Mutating a minibinder against an actinomycete monooxygenase family protein

The target is an antibiotic biosynthesis monooxygenase family protein from Actinomycetes, or possibly one domain of it.

Target sequence: MIVELAALRVAAADGAAFESAFAEADGIYRRARGWHSARLLRCVEDETRYVIEATWDHIEDQTVTFAKDGLLDEFLALVGSLFVGRPELLHYEPVGSELRRAKVADAP

Starting binder sequence: MIRERILEMWEISQREGTGVVHDVIDEFITEAAQRGDREALETIKATIIELIENGNPSPHDGFVLHFYLQLAKDAIAAL

In silico complex, binder last:
């Protein structure tokens, strides 16, 4: 399991358009080998800041295959014009056990 | 000039582990778009493609190069 964190900026006036465009990326992600999830996070302290959190089987699924299959270019054609400045992208692997609170009455 | 400058800065950025080449690309796209210079934008676009295909970019640099490729395409389309 690899966690992708892509940090980026969008002008405040463009936030709604960007959020709607990101929702349309579902069709792109669903064609990606090894993709599991993507979530758009908006910074509470600064509404111009976003993080895309995505999860993949392997780092190469995002860094190589997504680009080779043309899906990265489709994604950037959909949202890239709304970015202010270049995005920053890093990949993480979970370490150790997740620290979490059990769900009340819903811990399956 | 544009191509030679980008390739020079790519080599420096790779050797030193910095993102300076991306700042240069950003400036070239911005300036060429402002003056409506299609030839400059096409040269920038072609150079970015050359780096993607032949420059062996790291994953991060590859992502940013694809980002600037899209910006160059959008600037050309807006002319």
């Amino acid at each position: 399991m690899i966690v992708e964190l892509a940090a980026l900026r969008v002008a405040a006036a463009d936030g709604a358009a960007f959020e709607s465009a990101f929702a349309e990326a579902d069709g792109i992600y669903r064609r990606a080998r090894g993709w599991h999830s993507a979530r758009l996070l908006r910074c509470v302290e600064d509404e111009t800041r976003y993080v895309i959190e995505a999860t993949w089987d392997h780092i190469e699924d995002q860094t190589v295959t997504f680009a080779k299959d043309g899906l990265l270019d489709e994604f950037l054609a959909l949202v890239g014009s709304l970015f202010v400045g270049r995005p920053e992208l890093l990949h993480y692997e979970p370490v150790g056990s997740e620290l979490r609170r059990a769900k009340v009455a819903d811990a399956p | 000039m544009i191509r030679e400058r980008i390739l020079e800065m790519w080599e420096i950025s790779q050797r030193e582990g910095t993102g300076v080449v991306h700042d240069v690309i950003d400036e070239f796209i911005t300036e060429a778009a402002q003056r409506g210079d299609r030839e400059a934008l096409e040269t920038i676009k072609a150079t970015i493609i050359e780096l993607i295909e032949n420059g062996n970019p790291s994953p991060h640099d590859g992502f940013v190069l694809h980002f600037y490729l899209q910006l160059a395409k959008d600037a050309i389309a807006a002319l």

All structures and effects described here come from comparing computer predictions of the complex, and none is measured.

Trial 1 makes three mutations in the binder: V to A at position 20, P to N at position 59 and Q to W at position 70. V20 has no steady contact with the target, P59 rests on target T63, and Q70 lies against target L76 and A77. Computed binding goes up, and this variant becomes the parent sequence, the base for further mutations. A20 stays off the target and N59 keeps T63, while W70 extends its reach to target G80 and S81. The broad indole ring probably covers this stretch of helix well enough to offset a lost hydrogen bond between binder H66 and target D73, although this trial alone cannot assign the credit.

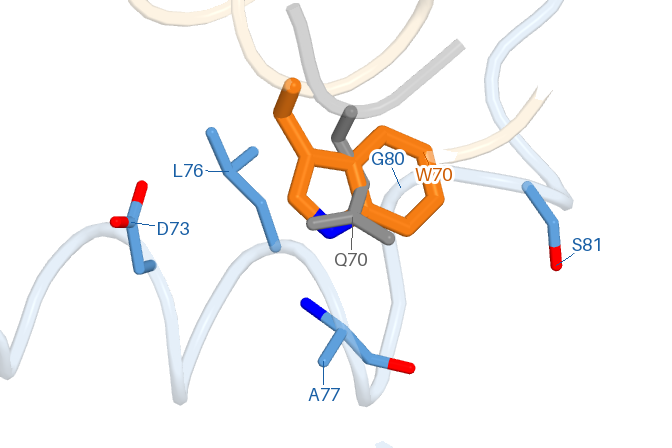
Q to W at position 70 beside target D73, L76, A77, G80 and S81, with the old side chain gray, the new one orange and target residues blue. Each close-up shows one of several predicted models, with close polar atoms joined by dashes; some don't hold up in repeat predictions, and the text doesn't count them.

Trial 2 combines G to P at position 19, H to F at position 22 and Y to W at position 68. Binder H22 and Y68 both lie against target R86, which G19 only grazes. Computed binding goes down sharply, so the parent sequence stays. W68 still meets R86 and binder F67 picks up target L76, but neither P19 nor F22 holds a steady contact. Proline may distort the binder's second helix, or tryptophan may crowd the space around the arginine.

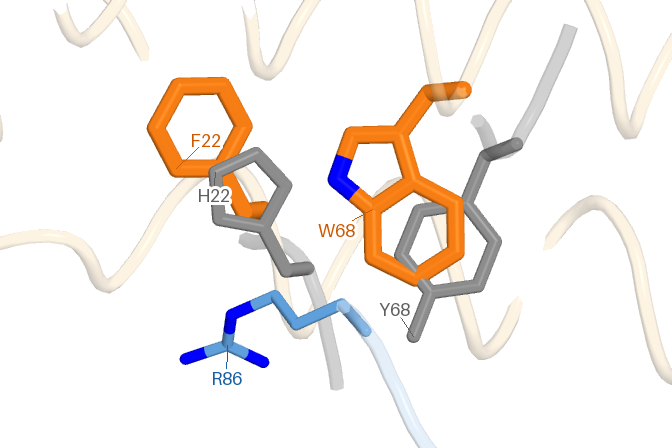
Y to W at position 68 and H to F at position 22, with target R86.

Trial 3 changes G to K at position 62, in the binder's fourth helix, where the glycine has no steady target contact. Computed binding goes up, and K62 is carried forward. The lysine only brushes target T63 and V64, so contacts explain little. One possibility is that replacing a flexible glycine steadies the helix that supplies most of the interface.

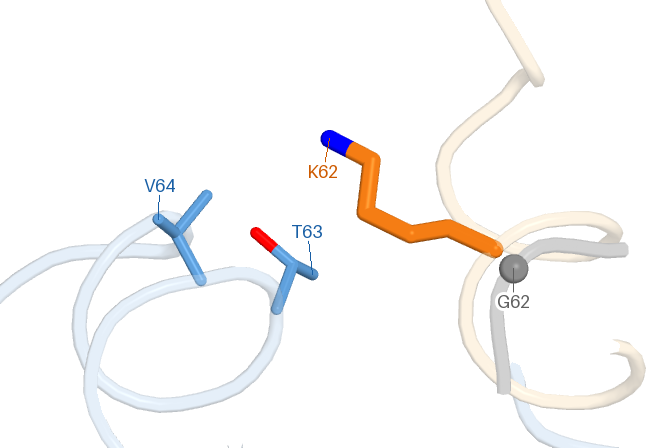
G to K at position 62, with target T63 and V64.

In trial 4, the mutations are D to S at position 23, N to S at position 59 and K to M at position 73. Binder D23 forms a salt bridge with target R86, binder K73 forms one with target D73, and N59 touches target T63. The result is a large drop in computed binding, and the variant is discarded. The prediction cannot place it reliably on the target, so its contacts are unknown. Removing both charge pairs is a plausible cause, though S59 may contribute.

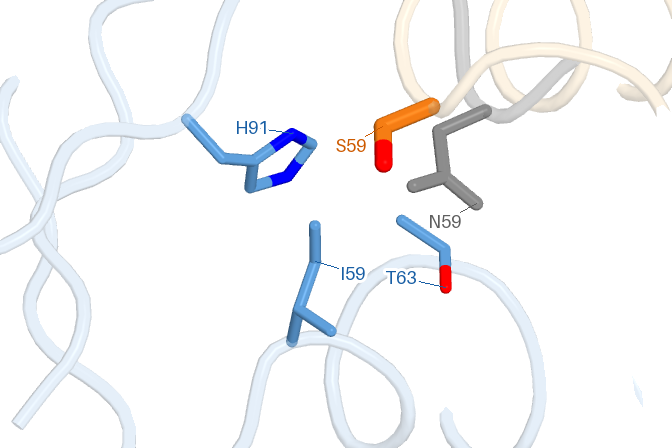
N to S at position 59, with target I59, T63 and H91.

Trial 5 is a reversion, W to Q at position 70. In the parent sequence, the tryptophan spans target D73, L76, A77 and G80. Computed binding goes down, and W70 stays. Glutamine reaches only L76 and A77. Binder K73 also loses its salt bridge and H66 leaves target A67, and new contacts from binder K62, F63 and F67 do not compensate. This isolates the value of W70, whose ring probably both covers the target helix and helps hold its neighbours in position.

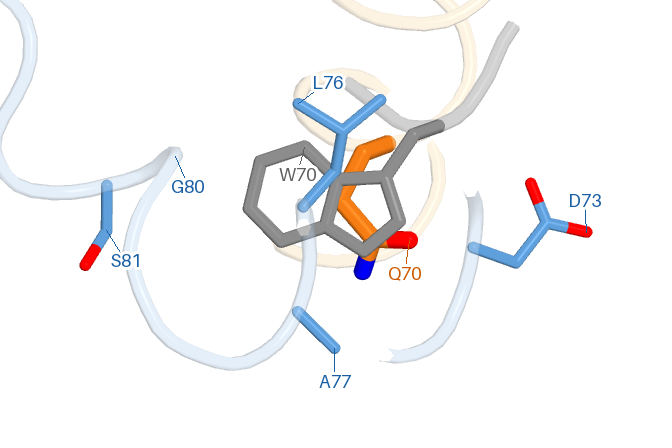
W to Q at position 70, with target D73, L76, A77, G80 and S81.

Trial 6 swaps K to R at position 73, where the lysine pairs with target D73. Computed binding falls, so the lysine is kept. Arginine makes the same salt bridge, and the contacts do not account for the difference. Its larger, flatter charged group may fit the site less comfortably.

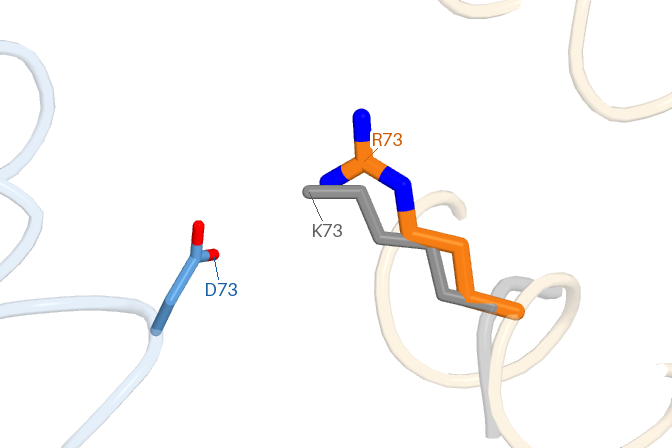
K to R at binder position 73, with target D73.

Trial 7 makes H to F at position 22 on its own. The histidine, in the second helix, sits against target R86. Computed binding rises, and F22 joins the parent sequence. Phenylalanine touches the same arginine, so no new partner explains the gain, and perhaps the polar histidine ring is a poor match for this spot. The result also suggests that the drop in trial 2 came from P19, W68 or the combination.

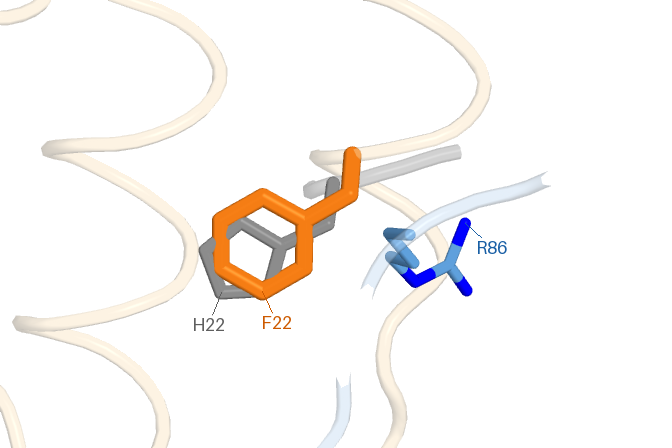
H to F at position 22, with target R86.

Trial 8 makes F to G at position 22, removing the ring that lies on target R86. Computed binding is essentially unchanged, and the parent sequence keeps F22. Glycine hardly reaches R86, binder D23 loses its salt bridge, and binder H60 leaves target E88 and L89. Meanwhile, binder N59 gains target I59, and K62 settles against target T63 and V64. The binder appears to trade contacts on one side of the site for contacts on the other, so a ring at position 22 is not essential in these predictions.

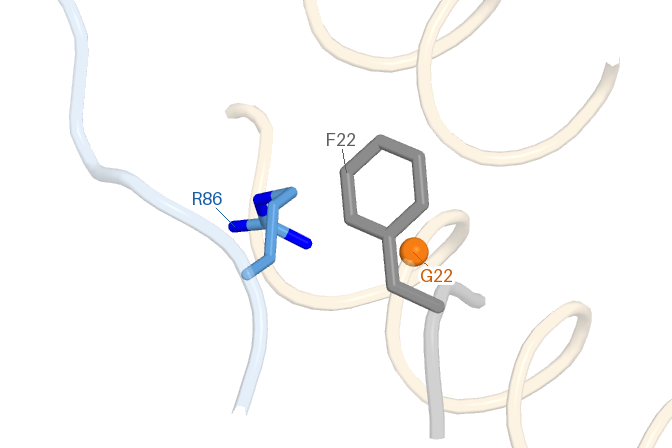
F to G at position 22, with target R86.

Trial 9 introduces N to E at position 59, where the asparagine touches target T63. Computed binding goes down, and N59 remains. Glutamate adds a contact with target I59 and a hydrogen bond to T63, so the contacts alone would suggest the opposite outcome. Confining a longer, charged side chain beside a hydrophobic residue may cost more than those contacts return.

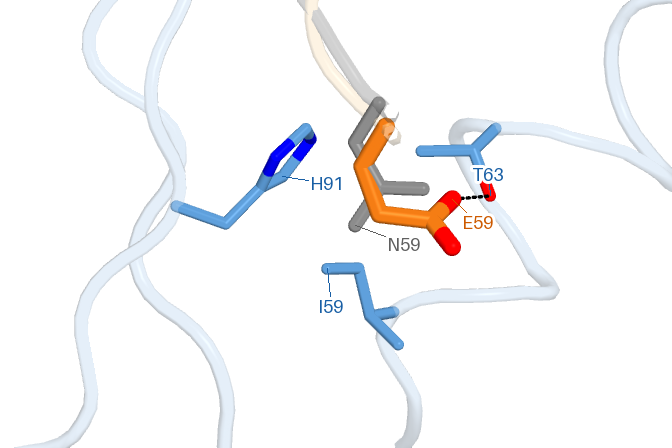
N to E at position 59, with target I59, T63 and H91.

Trial 10 makes N to Q at position 59, again replacing the residue that rests on target T63. Here too computed binding drops, leaving the parent sequence as it is. Glutamine makes the same contacts as glutamate, hydrogen bond included. Because it is neutral, charge alone cannot explain both results, and the extra length and flexibility they share is the likelier cause.

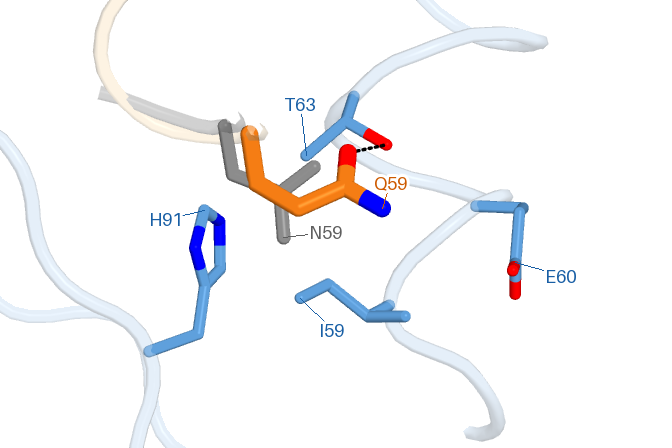
N to Q at position 59, with target I59, E60, T63 and H91.

Trial 11 brings together N to L at position 59, Y to W at position 68 and W to Q at position 70. On the target, N59 touches T63, Y68 touches R86, and W70 covers the helix from D73 to G80. Computed binding falls steeply, and none of the mutations is kept. No dependable bound arrangement emerges. Losing W70 probably accounts for part of the fall, given trial 5, and L59 or W68 may add to it.

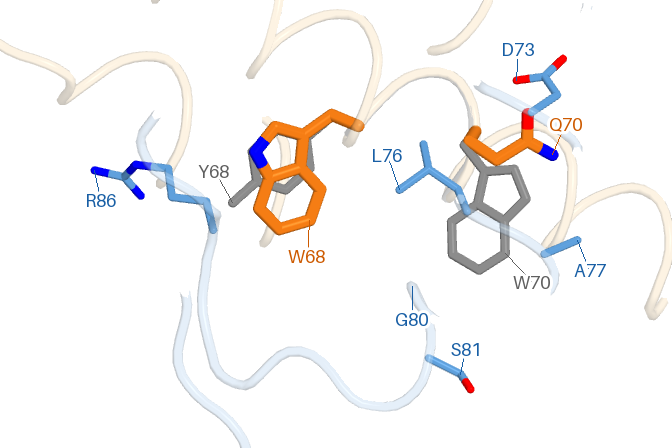
W to Q at position 70 and Y to W at position 68, overlaid on the parent's pose, with target D73, L76, A77, G80, S81 and R86.

Trial 12 makes F to Y at position 22, F to R at position 63 and Y to R at position 68. Binder F22 and Y68 lie against target R86, while F63 sits on target P87 and L89. Computed binding goes far down, and the parent sequence stands. The variant's placement is too uncertain for contacts to be read. R63 would likely put a charge on a hydrophobic patch, and R68 a positive charge beside target R86, but their effects cannot be separated.

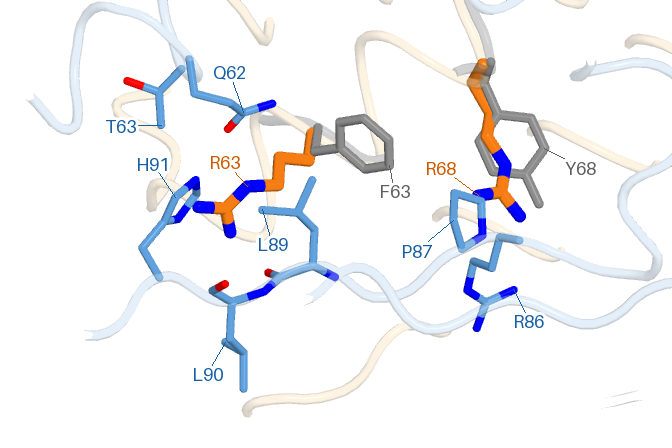
F to R at position 63 and Y to R at position 68, overlaid on the parent's pose, with target Q62, T63, R86, P87, L89, L90 and H91.

Trial 13 combines F to L at position 28 with two reversions, N to P at position 59 and W to Q at position 70. F28 has no steady target contact, N59 meets target T63, and W70 lies over target D73, L76, A77 and G80. Computed binding goes down, and the variant is set aside. L28 stays off the target, P59 keeps T63, and Q70 holds only L76 and A77. Binder K62 and H66 gain hydrogen bonds, but the K73 salt bridge disappears. The resemblance to trial 5 suggests that losing the tryptophan could be enough to explain the result.

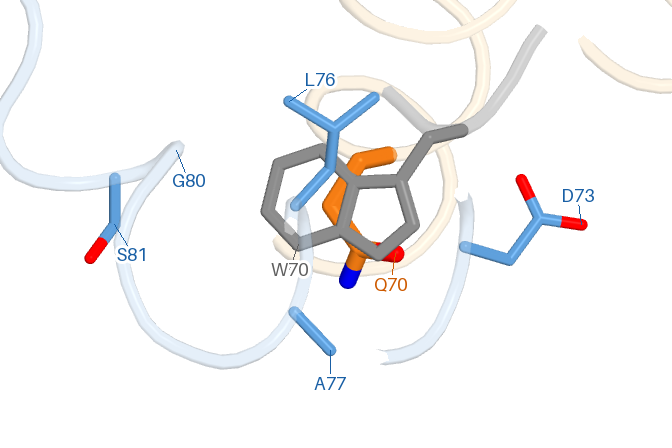
W to Q at position 70, with target D73, L76, A77, G80 and S81.

In trial 14, the mutations are F to M at position 22, H to P at position 66 and F to W at position 67. On the target, F22 touches R86, H66 touches A67 and L72, and F67 nestles against loop residues F83, R86 and P87. Computed binding drops by a wide margin, so all three are rejected. M22 keeps R86, and W67 adds target L76, G85 and a hydrogen bond to the G80 backbone. However, P66 retains only L72, and binder K73 loses its salt bridge. Proline is the natural suspect, since it breaks backbone hydrogen bonding within the main interface helix, but it is not tested alone.

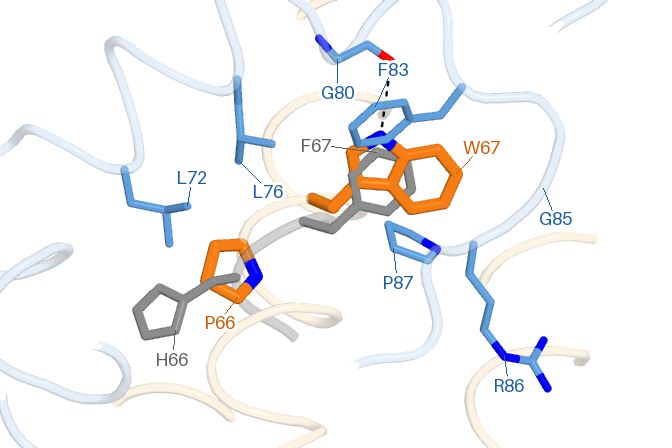
F to W at position 67 and H to P at position 66, with target L72, L76, G80, F83, G85, R86 and P87.

Trial 15 changes F to I at position 67, replacing the ring that meets target F83, R86 and P87. Computed binding declines, and F67 is retained. Isoleucine keeps F83 and P87 and gains target L76, but it loses R86. Binder H60 also gains a hydrogen bond to the P87 backbone. A flat aromatic face probably suits this loop and its arginine better than a branched aliphatic side chain does.

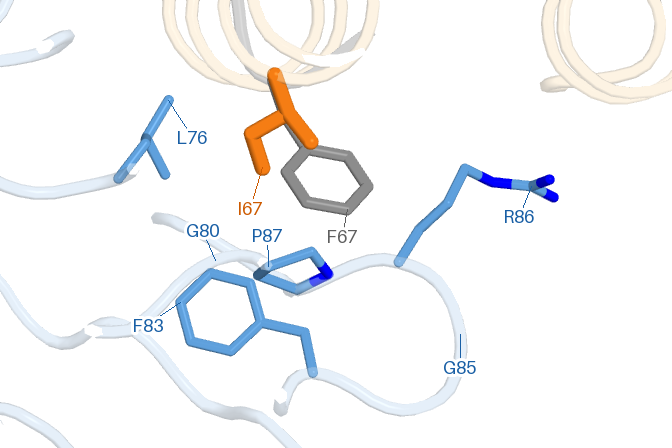
F to I at position 67, with target L76, G80, F83, G85, R86 and P87.

Trial 16 makes T to N at position 18, H to A at position 60 and L to K at position 71. Binder T18, in a loop, and L71, in the fourth helix, have no steady target contact, while H60 lies against target E88 and L89. Computed binding goes up, and all three mutations enter the parent sequence. N18 and K71 stay off the target, A60 just skims target L89 and L90, and binder N59 gains target I59. The smaller alanine may let this end of the helix settle closer, but no single mutation can be credited.

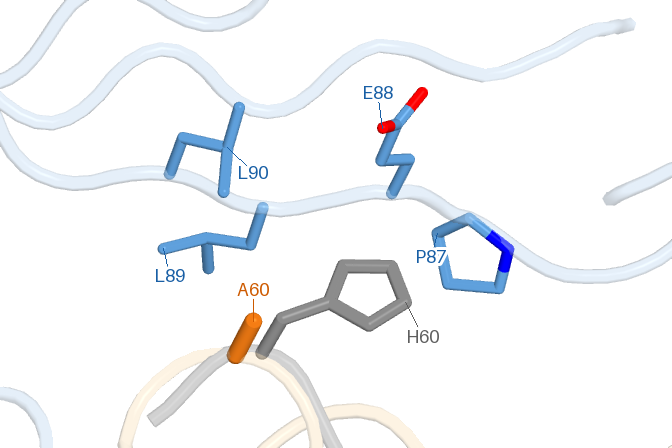
H to A at position 60, with target P87, E88, L89 and L90.

The trial 16 variant is the best design overall, with computed binding far above that of the start. It carries N18, A20, F22, N59, A60, K62, W70 and K71.

Final binder sequence: MIRERILEMWEISQREGNGAVFDVIDEFITEAAQRGDREALETIKATIIELIENGNPSNADKFVLHFYLWKAKDAIAAL

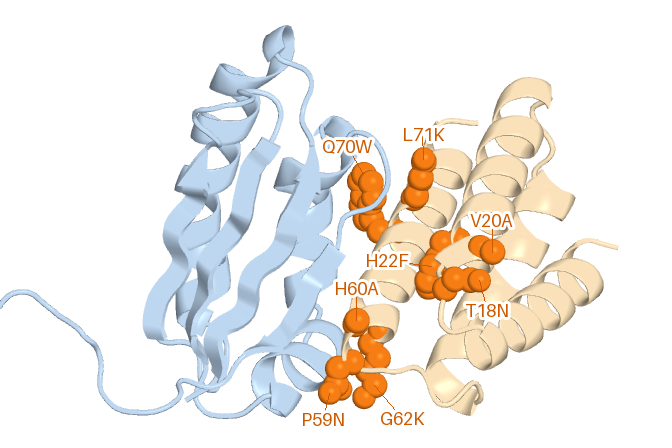
The whole final complex, with the target pale blue, the binder pale orange and side chains that differ from the start as orange spheres.

For this target, the predictions favor a binder helix with a largely aromatic face. F63 covers target L72, P87 and L89, H66 meets target A67 and L72, and F67 fits against target F83, R86 and P87. W70 lies across target L76, A77, G80 and S81. Single mutations support tryptophan over glutamine at position 70 and phenylalanine over isoleucine at 67. They also favor lysine over glycine at 62, lysine over arginine at 73 opposite target D73, and a short asparagine over glutamate or glutamine at 59 beside target T63. Target R86 is further surrounded by binder F22, V64 and Y68 and paired with D23, although position 22 also tolerates glycine.

The predictions disfavor variants that put proline at position 19 or 66, tryptophan at 68 or arginines at 63 and 68, or that remove both salt bridges, though each of these warnings rests on combined mutations. Added contacts or hydrogen bonds do not by themselves raise computed binding, which appears to depend more on side chains whose size and shape fit the site.